# Substitutions in a helical minibinder against a viral Kelch-like protein

The target is a Kelch-like protein from Megamimivirinae, or possibly one domain of it.

Target sequence: MSQFDATKLLKNYQTKKINFEPYLKCSKLKKYKHISKKNFDKLQPNKTYIKYIKNEDLYQDKNYDKHIRCGGILINGGYFIHDKFYASDNTDKWTHLLLKFVPFPTIIETENGIDEINEYENHIFTIKISNYHLFYRFFNKN

The 81-residue starting minibinder: QPLSQREQLEEIENDREEATLQRYAAIEAATEAGSAERRAALEALIEENREFQRRLLAMRRLEAQGELTAEQLEEFRRSVN

Predicted starting complex, target first:
């Protein structure tokens, strides 16, 4: 029998499941659920608030709330052909989310001062799904 | 079991975010896209929420240091209604 390989075991642990619980405990993600692309049919345009974490920020340090981006209201998903966005009802075709900014900026104090407040007002923007870990919750416009 | 101070601050933040979503929807229903009226209303809402976030950060600092009193927390809660 080969000797226990701690490197292989650690690698399998990391690739099988990502534990988002430290992020889900942050106030910014209260009532949010993680979502992967296979479940995007659960998302409801104009009734879903999206927040996200850049792939490269995941577990970079213990300032978990610092990694959580403000996000926005889901308008739709779709894909780009060249530089033009095409919305699609087929979530299998989604490479991007089209989001609308919500005026609830996040202020985080770091060792270097207060972090950037979201500058998007009345702005519609896209994010590339493959670059982020996504979190969602539903809201009532009422 | 009553909520901890940390949990109460999280509840206050979540309630404010939900109210902001509702106010945003109301502004959109009452104004035209791209209008100066809508821009002014959203700028006011953003500034209100910046002030809220500054105060919330101060409360979180006191809580983390073990220096947040129940009276301070209740006063904060009432002041951000």
């Amino acid at each position: 029998m080969s000797q226990f390989d701690a490197t292989k075991l650690l690698k399998n642990y990391q690739t099988k499941k990502i534990n988002f619980e430290p992020y889900l405990k942050c106030s910014k993600l209260k009532k949010y659920k993680h979502i992967s692309k296979k479940n995007f049919d659960k998302l409801q345009p104009n009734k879903t608030y999206i927040k996200y974490i850049k792939n490269e920020d995941l577990y970079q340090d213990k300032n978990y709330d610092k990694h959580i981006r403000c996000g926005g209201i889901l308008i739709n998903g779709g894909y780009f052909i060249h530089d033009k966005f095409y919305a699609s009802d087929n979530t299998d075709k989604w490479t991007h989310l089209l989001l609308k900014f919500v005026p609830f900026p996040t202020i985080i104090e770091t060792e270097n001062g207060i972090d950037e407040i979201n500058e998007y007002e009345n702005h519609i923007f896209t994010i590339k799904i493959s670059n982020y870990h996504l979190f969602y919750r539903f809201f009532n416009k009422n | 079991q009553p909520l901890s101070q940390r949990e109460q601050l999280e509840e206050i933040e979540n309630d404010r975010e939900e109210a902001t979503l509702q106010r945003y929807a109301a502004i959109e229903a009452a104004t035209e896209a791209g209008s100066a009226e809508r821009r002014a209303a959203l700028e006011a809402l953003i500034e209100e929420n910046r002030e809220f976030q500054r105060r919330l950060l101060a409360m979180r600092r006191l809580e983390a240091q073990g220096e947040l009193t129940a009276e301070q927390l209740e006063e904060f809660r009432r002041s951000v209604n």

The site combines a nonpolar loop, target V102 to P105, with the basic target residues K51, K100 and R137. Binder helices 1 and 2 initially flank that loop. Binder E17, E28 and E18 pair with those three charges, respectively, while binder L21 rests against target Y49, V102 and F139.

All structures and binding effects here are computed by a model, with none measured in a laboratory. Each design is built on and compared with the template, the best design so far.

## Design 1: E11R and E17K

Binder E11 grazes target K30, while E17 forms a salt bridge with target K51 and leans on F104. Reversing both charges is predicted to weaken binding. The model cannot place the variant reliably, but repulsion from the target lysines is a plausible cause.

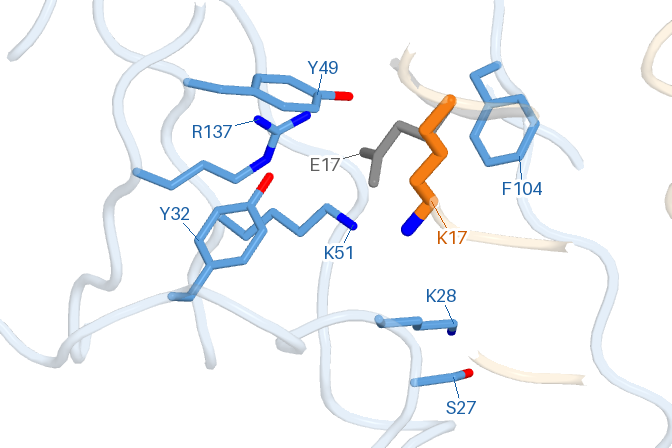
E17K, overlaid on the template's pose, with the old side chain gray, the new one orange and target residues, including K51 and F104, blue. The close-ups each come from a single predicted structure, whose polar contacts are dashed; the discussion ignores those that don't recur across predictions.

## Design 2: L57R

Binder L57, on helix 2, makes only marginal contact with target E109. Arginine here brings a large predicted loss. Although it could in principle pair with the glutamate, no dependable binding geometry emerges.

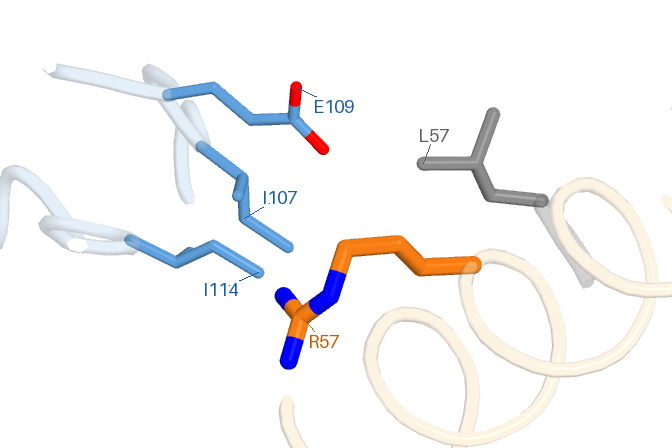
L57R beside target I107, E109 and I114.

## Design 3: L57A

The same leucine near target E109 is trimmed to alanine. The design scores below the template, and its placement is uncertain. So faint a contact explains neither result; the leucine may instead support the binder's own packing.

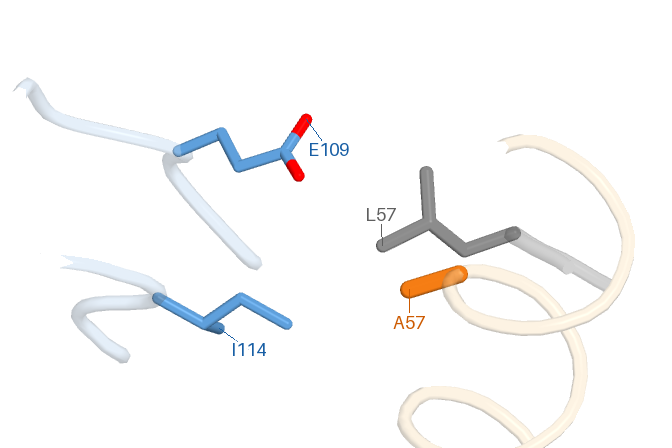
L57A with target E109 and I114.

## Design 4: N49S and R61Y

On binder helix 2, N49 hydrogen-bonds to the backbone of target P103 and touches F104 and P105, while R61 pairs with target E109. The substitutions are predicted to destabilize the complex severely. No reliable pose results. Both polar links may be lost, though their shares cannot be separated.

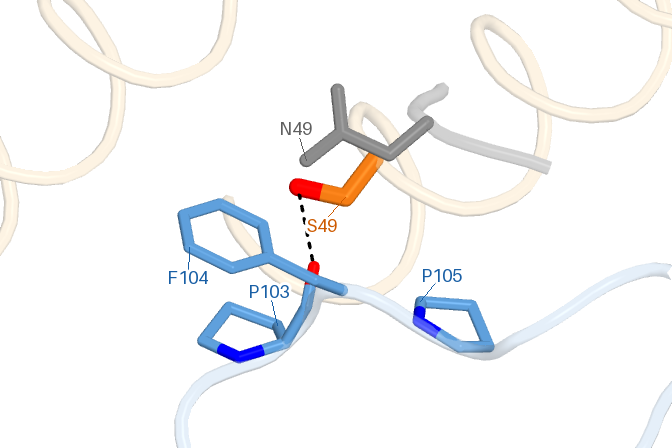
N49S against target P103, F104 and P105.

## Design 5: L42Y and L57H

Binder L42 and L57 lightly brush target P103 and E109, respectively. Exchanging them for more polar rings is predicted to be deleterious. The pose is unresolved, and disturbed packing around helix 2 is only one possible explanation.

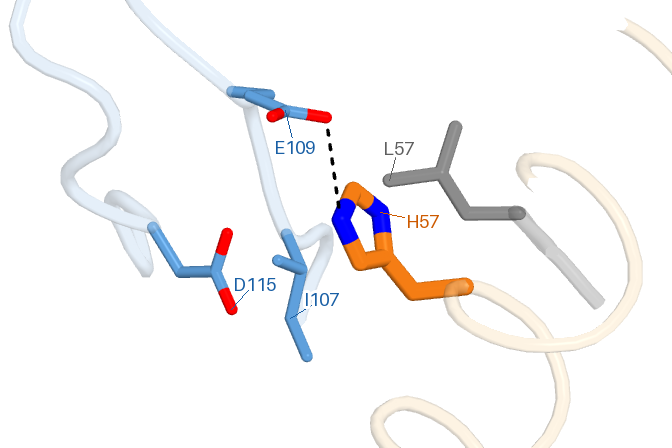
L57H near target I107, E109 and D115.

## Design 6: E13L and L57V

Binder E13 lies against target F104, and L57 skims target E109. This design scores far below the template, with no trustworthy pose. Valine is smaller than leucine and less suited to a helix, but E13L could also be responsible.

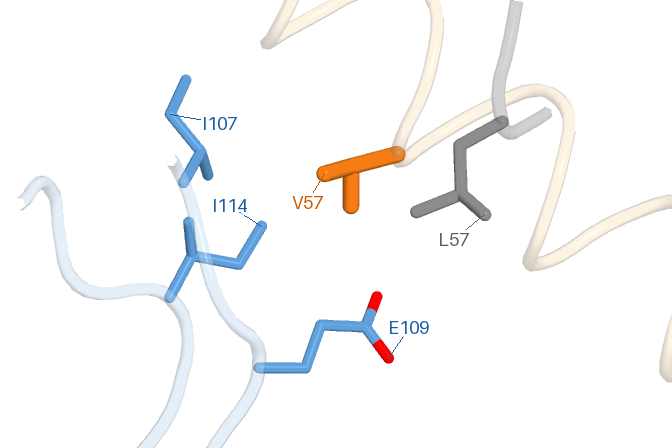
L57V with target I107, E109 and I114.

## Design 7: E13T and R61N

Shorter, neutral residues replace binder E13, beside target F104, and binder R61, the partner of target E109. Binding is predicted to weaken sharply, and the model settles on no clear arrangement. Asparagine cannot keep the salt bridge, and both new residues probably favor the helices less.

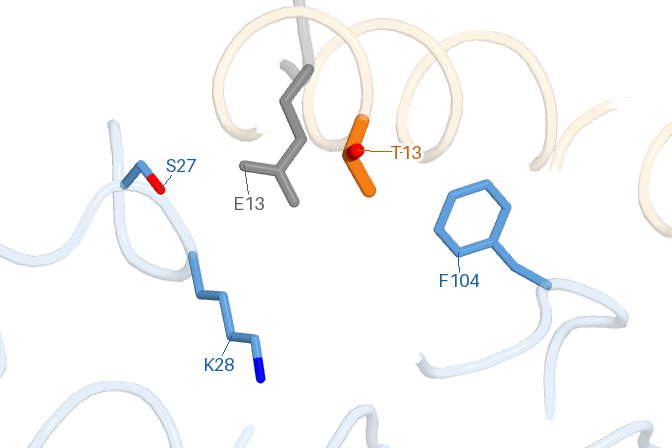
E13T near target S27, K28 and F104.

## Design 8: T20Y and E43A

Binder T20 touches target P103 and F104, whereas E43 has no persistent target contact. The pair is predicted to be neutral, so the template stays.

Binder Y20 lies against target F104 and P105, and the pose shifts. Binder E11 and N14 gain polar links to target K30 and S27, but other contacts go, including the salt bridge from binder E17 to target K51. These changes may roughly cancel.

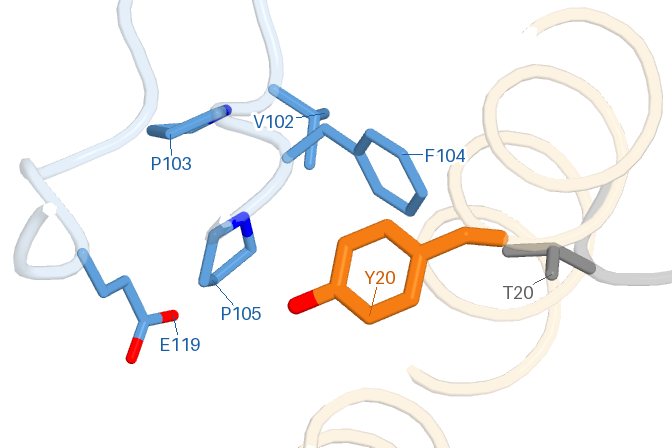
T20Y beside target V102 to P105 and E119.

## Design 9: E18Y

Binder E18, on helix 1, forms a salt bridge with target R137. Tyrosine gives a predicted loss. In a shifted pose, it contacts target R137 to F139 and hydrogen-bonds to the backbone there, while binder E13, R16 and T20 lose contacts with the nonpolar loop. The new interactions apparently fail to repay those losses and the missing charge pair.

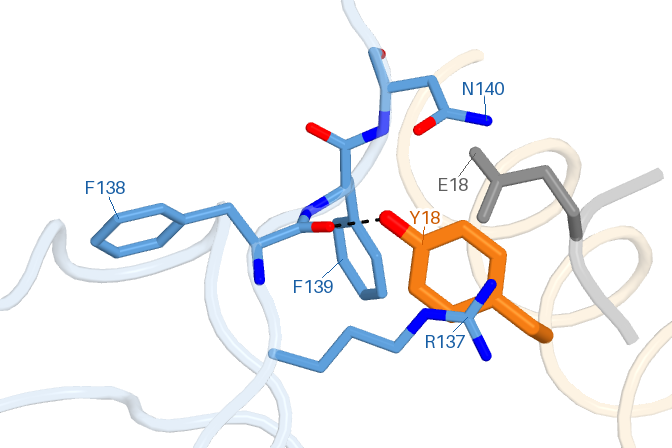
E18Y alongside target R137, F138, F139 and N140.

## Design 10: L45I and Q53A

Binder L45 rests on target P103, while Q53 hydrogen-bonds to the backbone of target P105 and touches I107. The design scores below the template and cannot be placed with confidence. Alanine lacks the hydrogen-bonding amide, and isoleucine's branching may fit less well, so either could contribute.

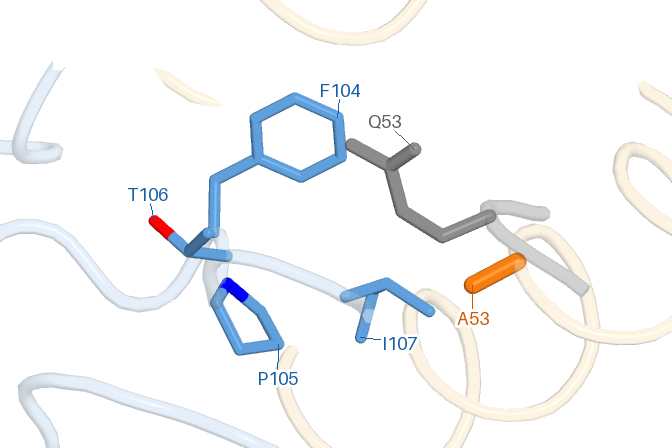
Q53A beside target F104 to I107.

## Design 11: T20Y and A26E

Binder T20, against target P103 and F104, again becomes tyrosine, now with a glutamate replacing A26, which has no regular target partner. The combination is predicted to stabilize the complex and becomes the template.

The pose shifts, with Y20 on target F104 and P105. Binder E11 and D15 form salt bridges with target K30, and binder N14 hydrogen-bonds to target S27, while binder E17 loses target K51. E26 makes no lasting contact, but its charge may suit this basic site from a distance.

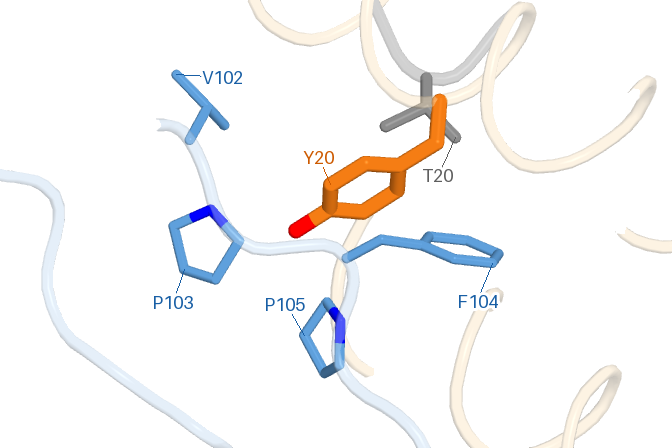
T20Y with target V102, P103, F104 and P105.

## Design 12: Y24M

In the new template, binder Y24 touches target V102 and hydrogen-bonds to target N122. Methionine is predicted to be strongly deleterious. It keeps the V102 contact without the hydrogen bond, suggesting that the hydroxyl, the rigid ring or both matter.

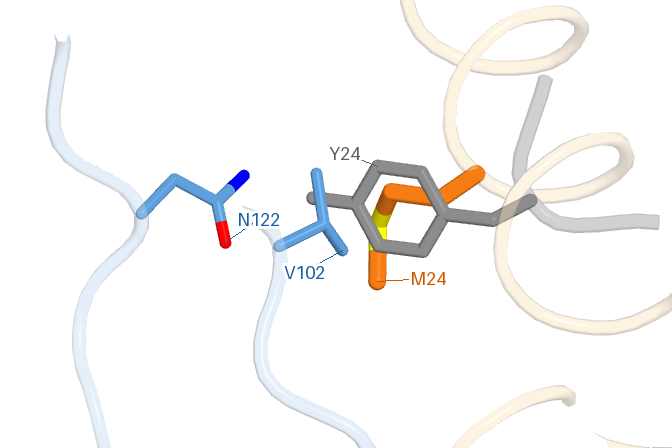
Y24M near target V102 and N122.

## Design 13: N14S

Binder N14 hydrogen-bonds to target S27 and nestles against S27 and K28. With serine, the predicted loss is large. It holds no steady contact, probably because it is too short, and binder E18 also loses its hold on target Y32.

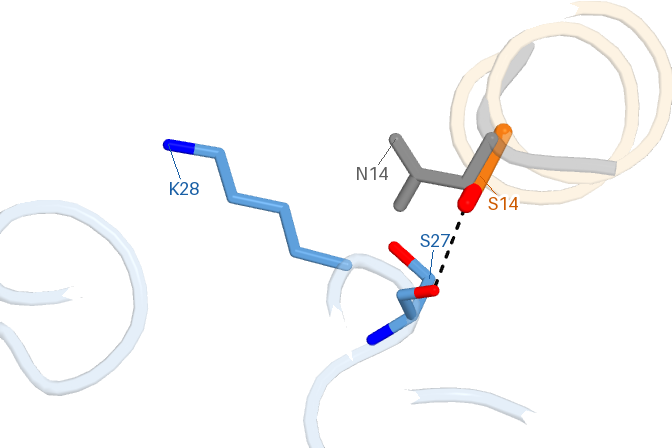
N14S beside target S27 and K28.

## Design 14: E10H and Y24M

Binder E10 sits near the like-charged target D65, and binder Y24 engages target V102 and N122. The design scores far below the template and has no reliable pose. Any relief of repulsion seems insufficient to offset Y24M, which is costly alone; the separate effect of E10H is unknown.

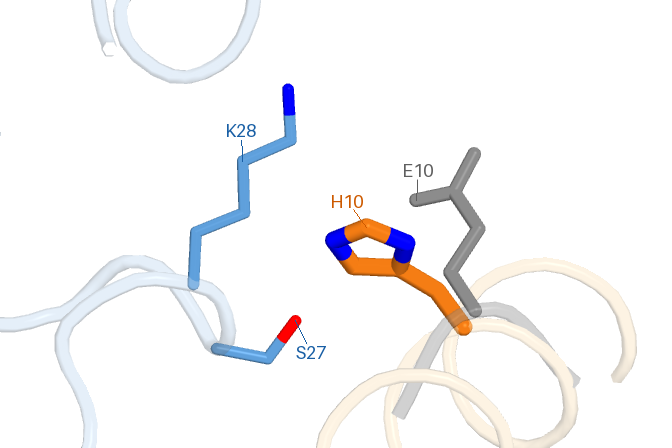
E10H, overlaid on the template's pose, near target S27 and K28.

## Design 15: E11Y and Q53M

Binder E11 touches target S27 and pairs with K30. Binder Q53 hydrogen-bonds to the target P105 backbone and contacts T106 and I107. Replacing both is predicted to weaken binding.

Y11 lies against target S27 and K30 and bonds to the K25 backbone, while M53 meets target F104, T106 and I107. These contacts seem not to compensate for the original salt bridge and hydrogen bond.

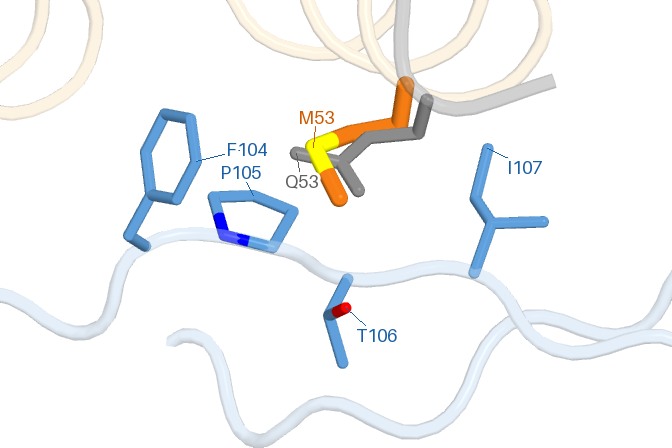
Q53M with target F104, P105, T106 and I107.

## Design 16: E26A

Binder E26, which lacks a stable target contact, reverts to alanine while Y20 stays. The reversion is predicted to destabilize the complex. Alanine has no partner either, and binder N14 and E18 lose some contact with target S27 and R137. This isolates a contribution from E26, perhaps long-range attraction, that direct contacts do not explain.

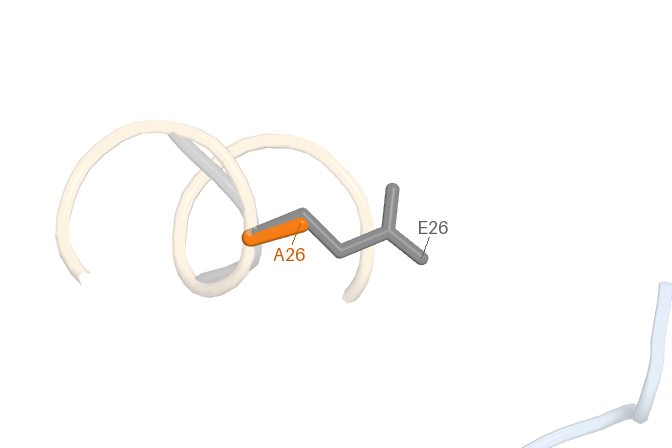
E26A, with the template overlaid on the new pose and no target residue near enough to draw.

## Design 17: I46R

Binder I46 touches target P103 in the starting design but has no consistent contact in the template. Arginine is predicted to be beneficial, and this design becomes the template.

R46 only grazes target E119. Binder R50 trades its salt bridge with target E116 for contact with I117, while binder F52 and L57 settle against target F104 and D115. The gain may reflect weak charge attraction or this adjustment along helix 2.

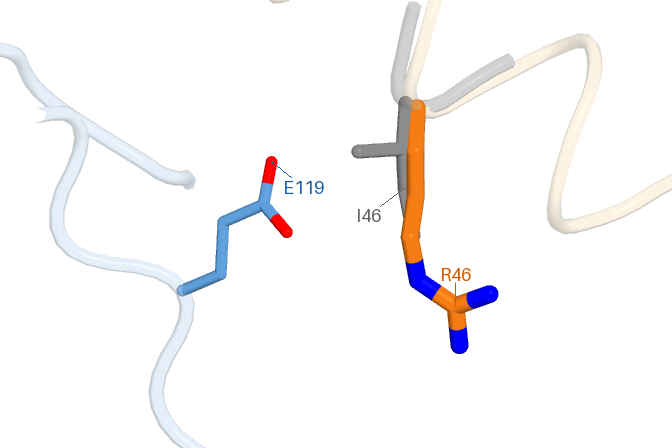
I46R near target E119.

## Design 18: N14D and Q22D

Binder N14 contacts target S27 and K28. Binder Q22 touches target F139 and hydrogen-bonds to R137 and the N140 backbone. Turning both amides into acids is predicted to strengthen binding greatly, and both are kept.

D14 retains the hydrogen bond to target S27 and adds a salt bridge with K28, despite lying near target D65. D22 forms a salt bridge with target R137 and bonds to both the backbone and side chain of N140. Adding complementary charge at existing polar contacts probably explains the gain, though neither substitution is tested alone.

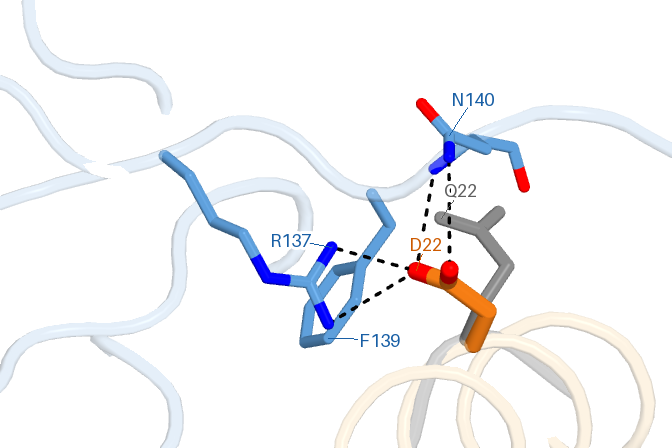
Q22D with target R137, F139 and N140.

## What the predictions favor

The best design is design 18, which carries N14D, T20Y, Q22D, A26E and I46R and scores far above the start, with a confidently predicted interface.

Final sequence: QPLSQREQLEEIEDDREEAYLDRYAEIEAATEAGSAERRAALEALREENREFQRRLLAMRRLEAQGELTAEQLEEFRRSVN

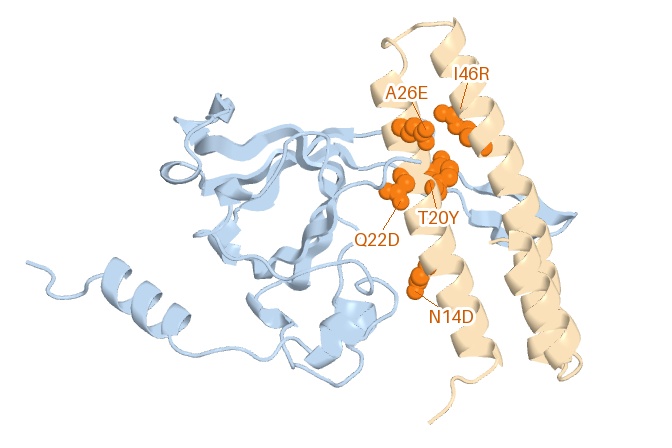
The final complex, with the target pale blue, the binder pale orange and side chains that differ from the start as orange spheres.

The predictions favor an acidic helix 1 facing the target's basic residues. Binder E11 and D15 pair with target K30, D14 with target K28, E18 with target K51 and R137, D22 with target R137, and E28 with target K100. Glutamate is also preferred to alanine at binder position 26, which ends up touching target N142.

Around the target's nonpolar loop, the modelled interface uses aromatic and aliphatic side chains. Binder Y20 covers target F104 and P105, although it shows no clear benefit alone. Binder L21 meets target Y49 and V102, and binder Y24 combines nonpolar contact with a hydrogen bond to target N122.

On helix 2, the favored binder keeps the amides N49 and Q53 for the target P105 backbone, R61 for target E109, arginine at 46 and leucine at 57. The predictions argue against removing or reversing helix 1's paired acids, putting serine at 14 or methionine at 24, and trading polar links for bulk. They also caution against assuming that a residue with little target contact, such as binder L57, is free to change.